# Edits to a nanobody directed at a Comamonadaceae N-acetyltransferase

The target is an N-acetyltransferase from Comamonadaceae, and the sequence used may be a single domain of the protein. The binder is a 124-residue nanobody (VHH), numbered sequentially along its chain rather than by an antibody scheme.

Target sequence: MREQLRMKRPSYWEMAIWHKNTLCGLVLGKPSQKRTRLYIEGIEGNPAQHPLKGKIIAIALIASEMYADSIGCDQVWLVEPDPLLLDTYKRAGYNLVLPNKLLKRVFRLKSFATKEL

Starting binder: QVQLVESGGGLVQAGGSLRLSCAASRRNEFIAAMAWFRQAPGKEREFVAKIILLVGRTTYGDSVKGRFTISRDNAEYLVYLQMDSLKPEDTAVYYCAAALSIFRSTSDEYFNYWGQGTQVTVSS

Folding the sequences together gives this model.
Amino acid sequence: MREQLRMKRPSYWEMAIWHKNTLCGLVLGKPSQKRTRLYIEGIEGNPAQHPLKGKIIAIALIASEMYADSIGCDQVWLVEPDPLLLDTYKRAGYNLVLPNKLLKRVFRLKSFATKEL
Amino acid sequence: QVQLVESGGGLVQAGGSLRLSCAASRRNEFIAAMAWFRQAPGKEREFVAKIILLVGRTTYGDSVKGRFTISRDNAEYLVYLQMDSLKPEDTAVYYCAAALSIFRSTSDEYFNYWGQGTQVTVSS
């Protein structure tokens, strides 16, 4: 019983980005089973006007990278990155893995943006 | 889009101190880390110090640990390098650099923007 409990890990990691009392963004991810990678599955900005408007992606990436480093991950992987943000991710040091539409449909491949820490 | 301007270089005697400053414009980009590198004539550029701006975590090159201190003023995207116990071997052009993301590596390839450099000369 105790050894099984010591091996269990949370399925998902969530991070909230606040400015004072305003929720400005959310990040959803999870570490890989061996904690070699942190998968980022969602980044959502608050659509309402707030002081961090336009900065949420950059803040989310930096905070996720710091978390990944703190738990021993060597890489951060953005799952199915938004096509409108690909240049943003490249500027932040991510490499893009973008299977074409046929490969994605036929083989159910995912797109990624990946970064070594 | 990011411009980095170093200041504070000069001539100082061995054992002396000097403080470098680097100012970064941040109009269009969120800077994750700032660093100092140096290059002496005929040598490759060498990592000196790095600071992660969000949390203030620092990393130092082995040759300067205990003598140099990097610090920040995040309100202005300003970083400083306090250089104490200077040696003639510290003579170099010092460059400020900025990165848009976080890397464990201290290789200069991970830094997106660079200043023009400021000369530091340590006389014996």

The site centers on a target helix that presents Ala58, Ile59, Ile62, Glu65, Met66 and Asp69, flanked by Lys55 and a loop running through Cys73 and Asp74. It extends to Arg91 and Ala92 on another helix and to the C-terminal stretch from Lys115 to Leu117. In the starting design, the binder's CDR1 and CDR2 lie along the first helix, while CDR3 reaches from that helix to Arg91 and the C-terminus.

All structures and outcomes here are computed predictions, and none has been tested experimentally. Each round edits the parent, meaning the best design so far, and is judged against it.

Round 1. L100Y+F103Y, compared with the parent, produces about equivalent predicted binding. Both positions are in CDR3. Tyr100 rests against the target's Arg91 as leucine does, and Tyr103 lies against the target's Lys115 as phenylalanine does, with neither hydroxyl finding a hydrogen bond. Elsewhere, binder Leu54 gains contact with target Ile62, binder Phe30 loses target Ile59, and binder Ile102 loses its backbone hydrogen bond to target Glu65. The tyrosines appear to replace like with like, and the starting design remains the parent.

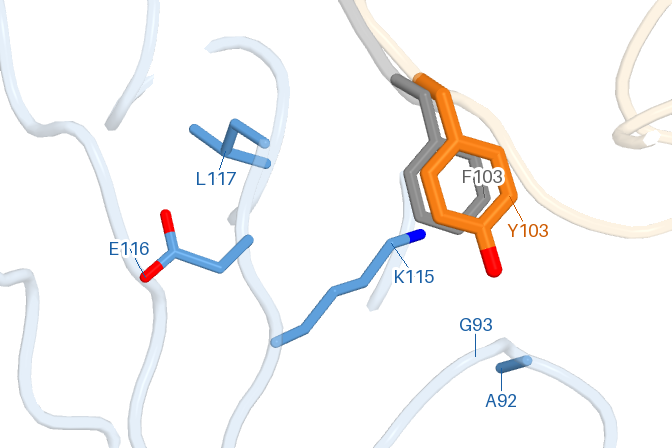
F103Y beside target Ala92, Gly93, Lys115, Glu116 and Leu117, with the old side chain in gray, the new one in orange and target residues in blue. Here and below, any dashes link polar atoms that lie close in one sampled model; only those that persist from model to model count as bonds in the text.

Round 2. I31F+V55D greatly improves predicted affinity for the target. In CDR1, Ile31 has no stable contact with the target, whereas Phe31 grazes its Ile62. In CDR2, Asp55 sits against target Met66 just as valine does and forms no salt bridge. Binder Phe30 meanwhile loses contact with target Ala58. These small shifts do not explain so large a gain, and the share of each edit is unknown. Both are carried forward.

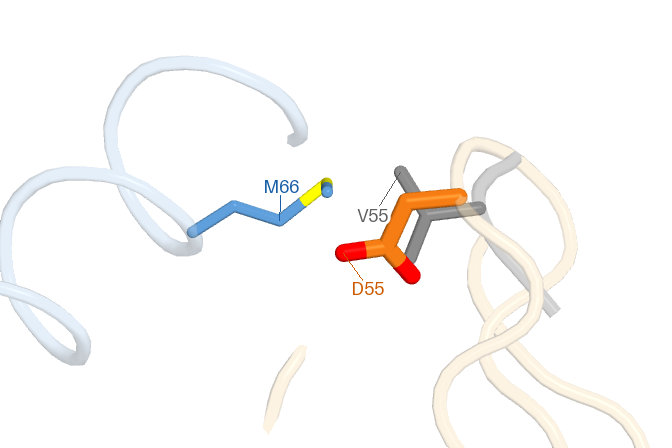
V55D next to the target's Met66.

Round 3. The edit is F30V, and the resulting design is predicted to bind more tightly than the parent. Phe30 in CDR1 touches the target's Ile59 and Ile62, while Val30 keeps these and adds its Lys55 and Ala58. The smaller residue thus meets more of the surface, which suggests that a compact, branched side chain settles against the start of the helix better than a broad ring. F30V joins the parent.

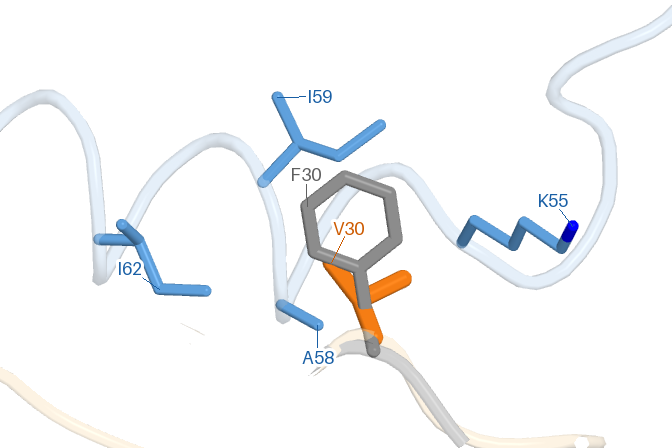
F30V among the target's Lys55, Ala58, Ile59 and Ile62.

Round 4. R104F produces much looser predicted binding than the parent shows. Arg104 in CDR3 forms salt bridges with the target's Asp69 and Asp74, donates a hydrogen bond to the backbone of its Cys73 and lies along its Leu117. Phe104 still touches Asp69 and Leu117 but makes none of the polar interactions, and binder Val30 loses target Ile62. A ring can neither balance carboxylates nor donate a hydrogen bond, which probably accounts for the loss. The edit is dropped.

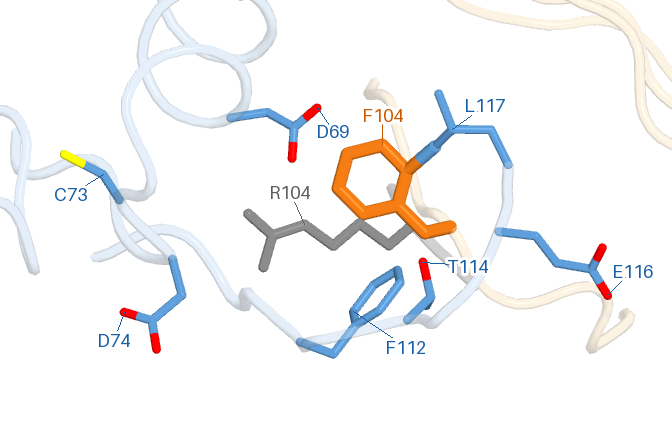
R104F with the target's Asp69, Cys73, Asp74, Leu117 and neighboring residues.

Round 5. F31D+Y113T sharply weakens predicted affinity. In the parent, Phe31 in CDR1 brushes target Ile62, and Tyr113 in CDR3 lightly meets target Arg91. The variant cannot be placed reliably on the target, so its contacts are unknown. A charge near a nonpolar patch and a shorter reach toward Arg91 are both plausible costs. Neither edit is kept.

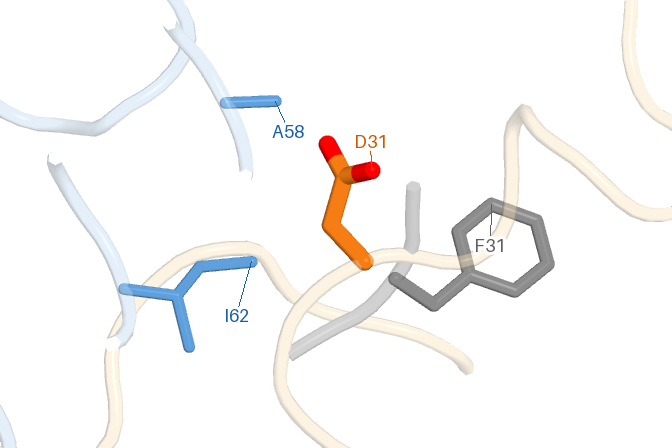
F31D near the target's Ala58 and Ile62, with the variant laid onto the parent's pose.

Round 6. With L100Y+R104K, the design is predicted to be a far looser binder than the parent. Tyr100 keeps leucine's contact with target Arg91, adds a hydrogen bond to it and reaches target Ala92. Lys104 retains the target's Asp74 salt bridge, Cys73 hydrogen bond and Leu117 contact, but touches Asp69 without bridging to it. Binder Val30 also slips from target Ile59 and Ile62. Lysine's single amino group may be a poor substitute for arginine's broad guanidinium, although the edits are not separated. The parent stands.

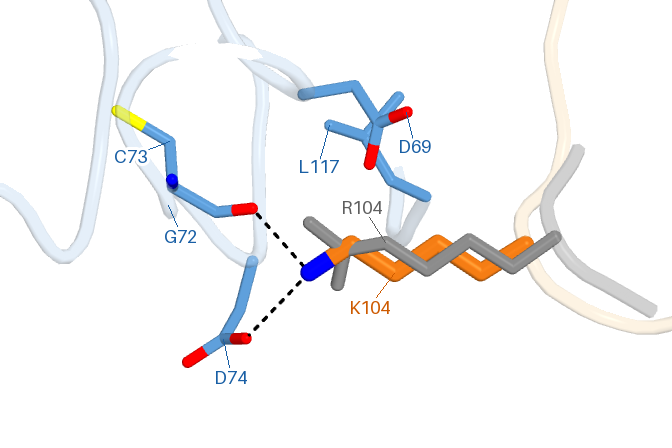
R104K beside the target's Asp69, Gly72, Cys73, Asp74 and Leu117.

Round 7. A32I+L100W, relative to the parent, produces much looser modelled binding. Ala32 in CDR1 sits against target Ile62, and Leu100 against target Arg91. No dependable arrangement of the complex emerges for the variant. Both edits add bulk where the chains already touch, so crowding at either position is a reasonable guess. Both are discarded.

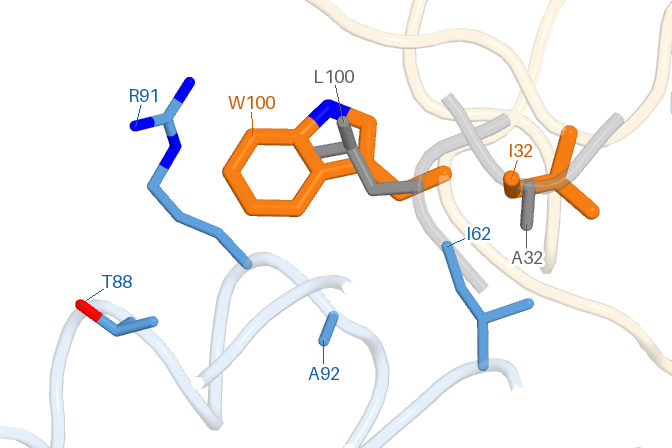
L100W and A32I with the target's Ile62, Thr88, Arg91 and Ala92.

Round 8. L100V+R104P greatly lowers predicted affinity. The variant's position on the target is uncertain, leaving only the old contacts to reason from. Valine has less reach than leucine toward target Arg91. Proline cannot reproduce the salt bridges to target Asp69 and Asp74, and it may also distort CDR3. The parent is unchanged.

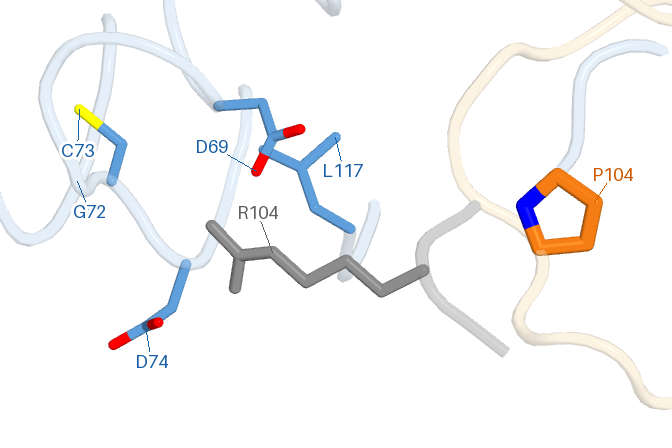
R104P near the target's Asp69, Cys73, Asp74 and Leu117, with the variant superimposed on the parent's pose.

Round 9. The edits are V30F+D55N, and the resulting design is expected to bind far more loosely than the parent. Phe30 holds on to target Ile59 and Ile62 but gives up target Lys55 and Ala58, reversing the gain of round 3. Binder Asn55 touches target Met66 as aspartate does, so the contacts show no effect from removing the charge, though one is possible. Neither edit is adopted.

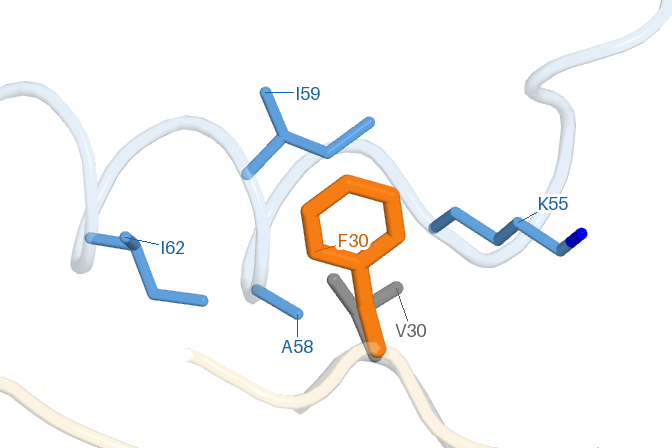
V30F against the target's Lys55, Ala58, Ile59 and Ile62.

Round 10. V30L+R104K produces much looser predicted binding than the parent. Leu30 keeps target Ala58, Ile59 and Ile62 but misses target Lys55. Lys104 this time preserves the salt bridges to both target aspartates and the Cys73 hydrogen bond, and it adds a backbone hydrogen bond with target Leu117. The contacts therefore explain little of the loss, and a missing Asp69 bridge cannot be a general explanation for the lysine variants. Side-chain shape at either position may matter, and both edits are set aside.

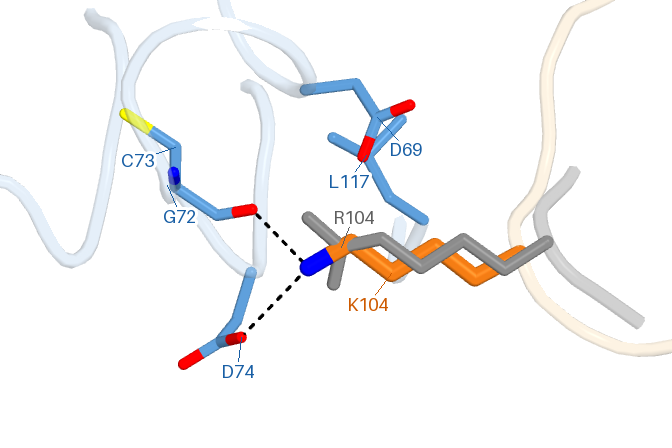
R104K among the target's Asp69, Gly72, Cys73, Asp74 and Leu117.

Round 11. L54F+S101G improves predicted affinity for the target. Phe54 in CDR2 takes over leucine's contact with target Met66, and aromatic rings generally pair well with methionine. In CDR3, Ser101 hydrogen-bonds to target Lys115 and the backbone of target Ala92, whereas Gly101 only skims these residues and Glu65. Binder Phe103 gains contact with target Gly93. The serine's hydrogen bonds are evidently dispensable in this combination. Glycine may let the loop settle closer, or the ring may cover Met66 better, and the round cannot distinguish these. Both edits enter the parent.

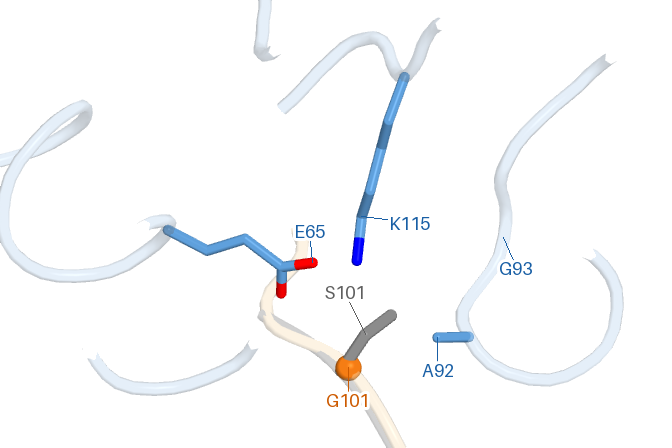
S101G beside the target's Glu65, Ala92, Gly93 and Lys115.

Round 12. With G101R+R104H, the design is predicted to bind far more loosely than the parent. The modelled complex is too uncertain for new contacts to be read. Arginine at 101 brings a long cation to a spot close to target Lys115. Histidine at 104 is shorter than arginine and mostly neutral, so it is unlikely to pair as well with target Asp69 and Asp74. Either could be responsible, and neither is retained.

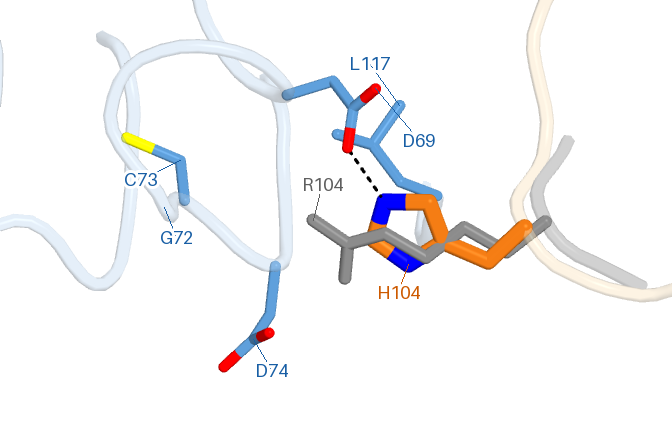
R104H with the target's Asp69, Gly72, Cys73, Asp74 and Leu117.

Round 13. A32F+D55N, compared with the parent, produces much looser predicted binding. The parent's Ala32 and Asp55 touch target Ile62 and Met66 respectively, and the variant finds no trustworthy placement. As in round 7, a larger residue at 32 accompanies the loss of a defined complex. This suggests little room against Ile62, although another edit is present each time. The parent stays.

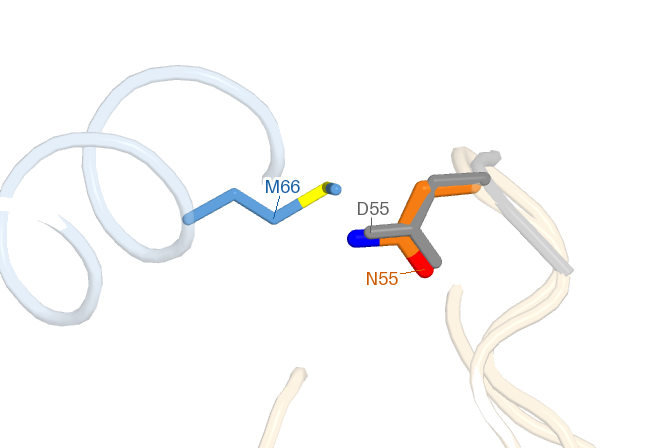
D55N by the target's Met66, with the variant laid onto the parent's pose.

Round 14. F103V+R104S severely weakens predicted affinity. Phe103 lies against target Gly93 and Lys115, while Val103 makes only glancing contact with target Lys115, Glu116 and Leu117. Ser104 hydrogen-bonds to the Leu117 backbone but loses the salt bridges and the Cys73 hydrogen bond. Binder Ile52 also parts from target Met66. Shortening both side chains seems to strip this part of CDR3 of its nonpolar contact and charge pairing together. Both edits are dropped.

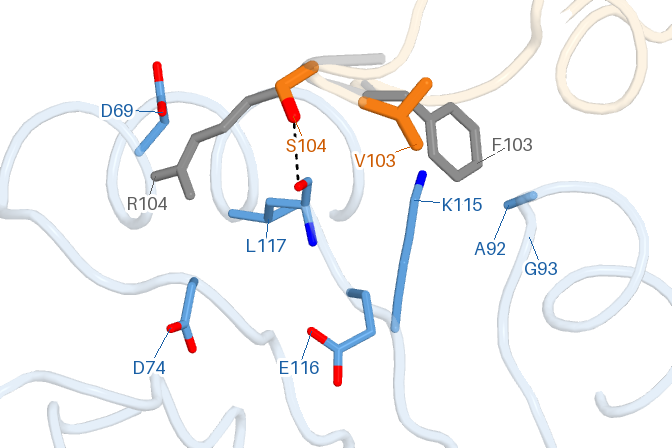
R104S and F103V with the target's Asp69, Asp74, Ala92, Gly93 and Lys115 to Leu117.

Round 15. The edits are R104Y+N112Y, and the resulting design is predicted to be a much looser binder than the parent. The variant has no well-defined position on the target. Tyr104 removes the charge that pairs with target Asp69 and Asp74, as phenylalanine does in round 4. Tyr112 replaces a CDR3 asparagine that hydrogen-bonds to the backbone of target Arg91, and its separate cost is unknown. The parent is kept.

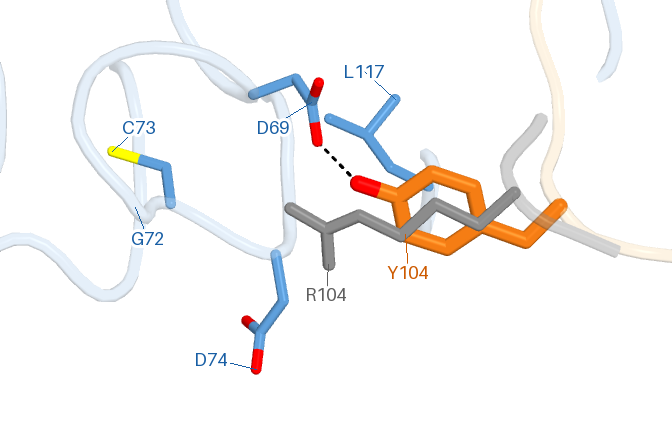
R104Y near the target's Asp69, Gly72, Cys73, Asp74 and Leu117.

Round 16. V30F+F31I produces far looser computed binding than the parent. The pair restores the starting CDR1. Phe30 touches target Ala58, Ile59 and Ile62 but not target Lys55, and Ile31 grazes Ile62 much as phenylalanine does. The direction agrees with rounds 2 and 3, although the small change in contacts hardly accounts for the size of the loss. Val30 and Phe31 remain.

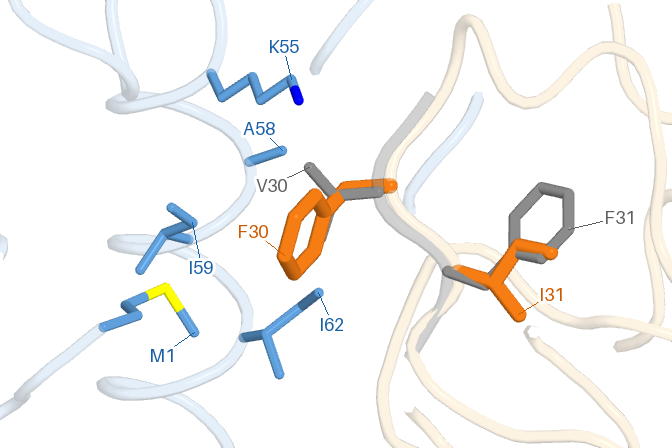
V30F and F31I with the target's Met1, Lys55, Ala58, Ile59 and Ile62.

Round 17. D55N+Y113T weakens predicted affinity. Binder Asn55 keeps the contact with target Met66. Tyr113 hydrogen-bonds to target Arg91 in this parent, whereas the shorter Thr113 makes no lasting contact with the target. That lost bond is a plausible cause, but a contribution from the charge at 55 cannot be excluded. The loss is milder than in rounds 5, 9 and 13, which hints that the other edits in those rounds matter. Neither edit is carried forward.

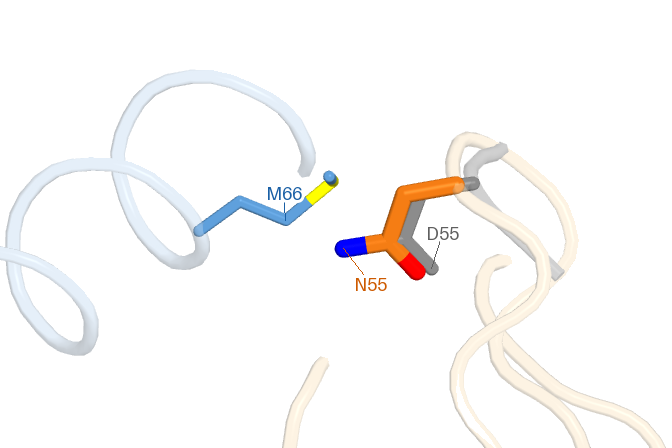
D55N alongside the target's Met66.

The best design overall is that of round 11, which carries F30V+I31F+L54F+V55D+S101G. It is predicted to bind far more tightly than the starting nanobody, and its interface is modelled with confidence.

Final binder: QVQLVESGGGLVQAGGSLRLSCAASRRNEVFAAMAWFRQAPGKEREFVAKIILFDGRTTYGDSVKGRFTISRDNAEYLVYLQMDSLKPEDTAVYYCAAALGIFRSTSDEYFNYWGQGTQVTVSS

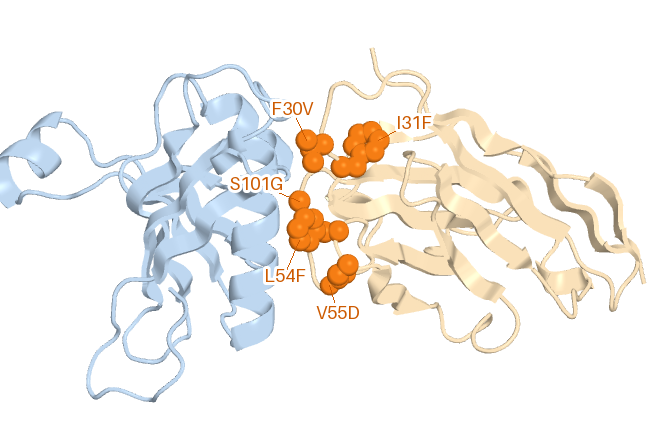
The whole final complex, with the target in pale blue, the binder in pale orange and the side chains that differ from the start as orange spheres.

The predictions favor a binder that covers the nonpolar face of the target helix and pairs with the charges around it. Arginine at binder position 104 is the most consistent preference, bridging target Asp69 and Asp74 and bonding to the Cys73 backbone. Every variant lacking it, including those with lysine, is predicted to bind far more loosely, though only R104F is tested alone. At position 30, a compact valine that spans target Lys55 to Ile62 is favored over phenylalanine and possibly leucine.

Paired edits give less certain support to Phe31 and a small Ala32 beside target Ile62, and to Phe54 and Asp55 at target Met66. In CDR3 they point to glycine at 101, an aromatic ring at 103 against target Lys115, and Tyr113 reaching target Arg91, which binder Leu100 and Asn112 also contact. Binder Glu29 and Arg57 form salt bridges with target Arg91 and Asp69 respectively, and binder Ile102 lies against target Ile62, Glu65 and Met66, but these positions are never varied. The predictions argue chiefly against replacing Arg104 or enlarging Val30, and more tentatively against bulk at 32, a charge at 31 or 101, and short side chains at 103 or 113.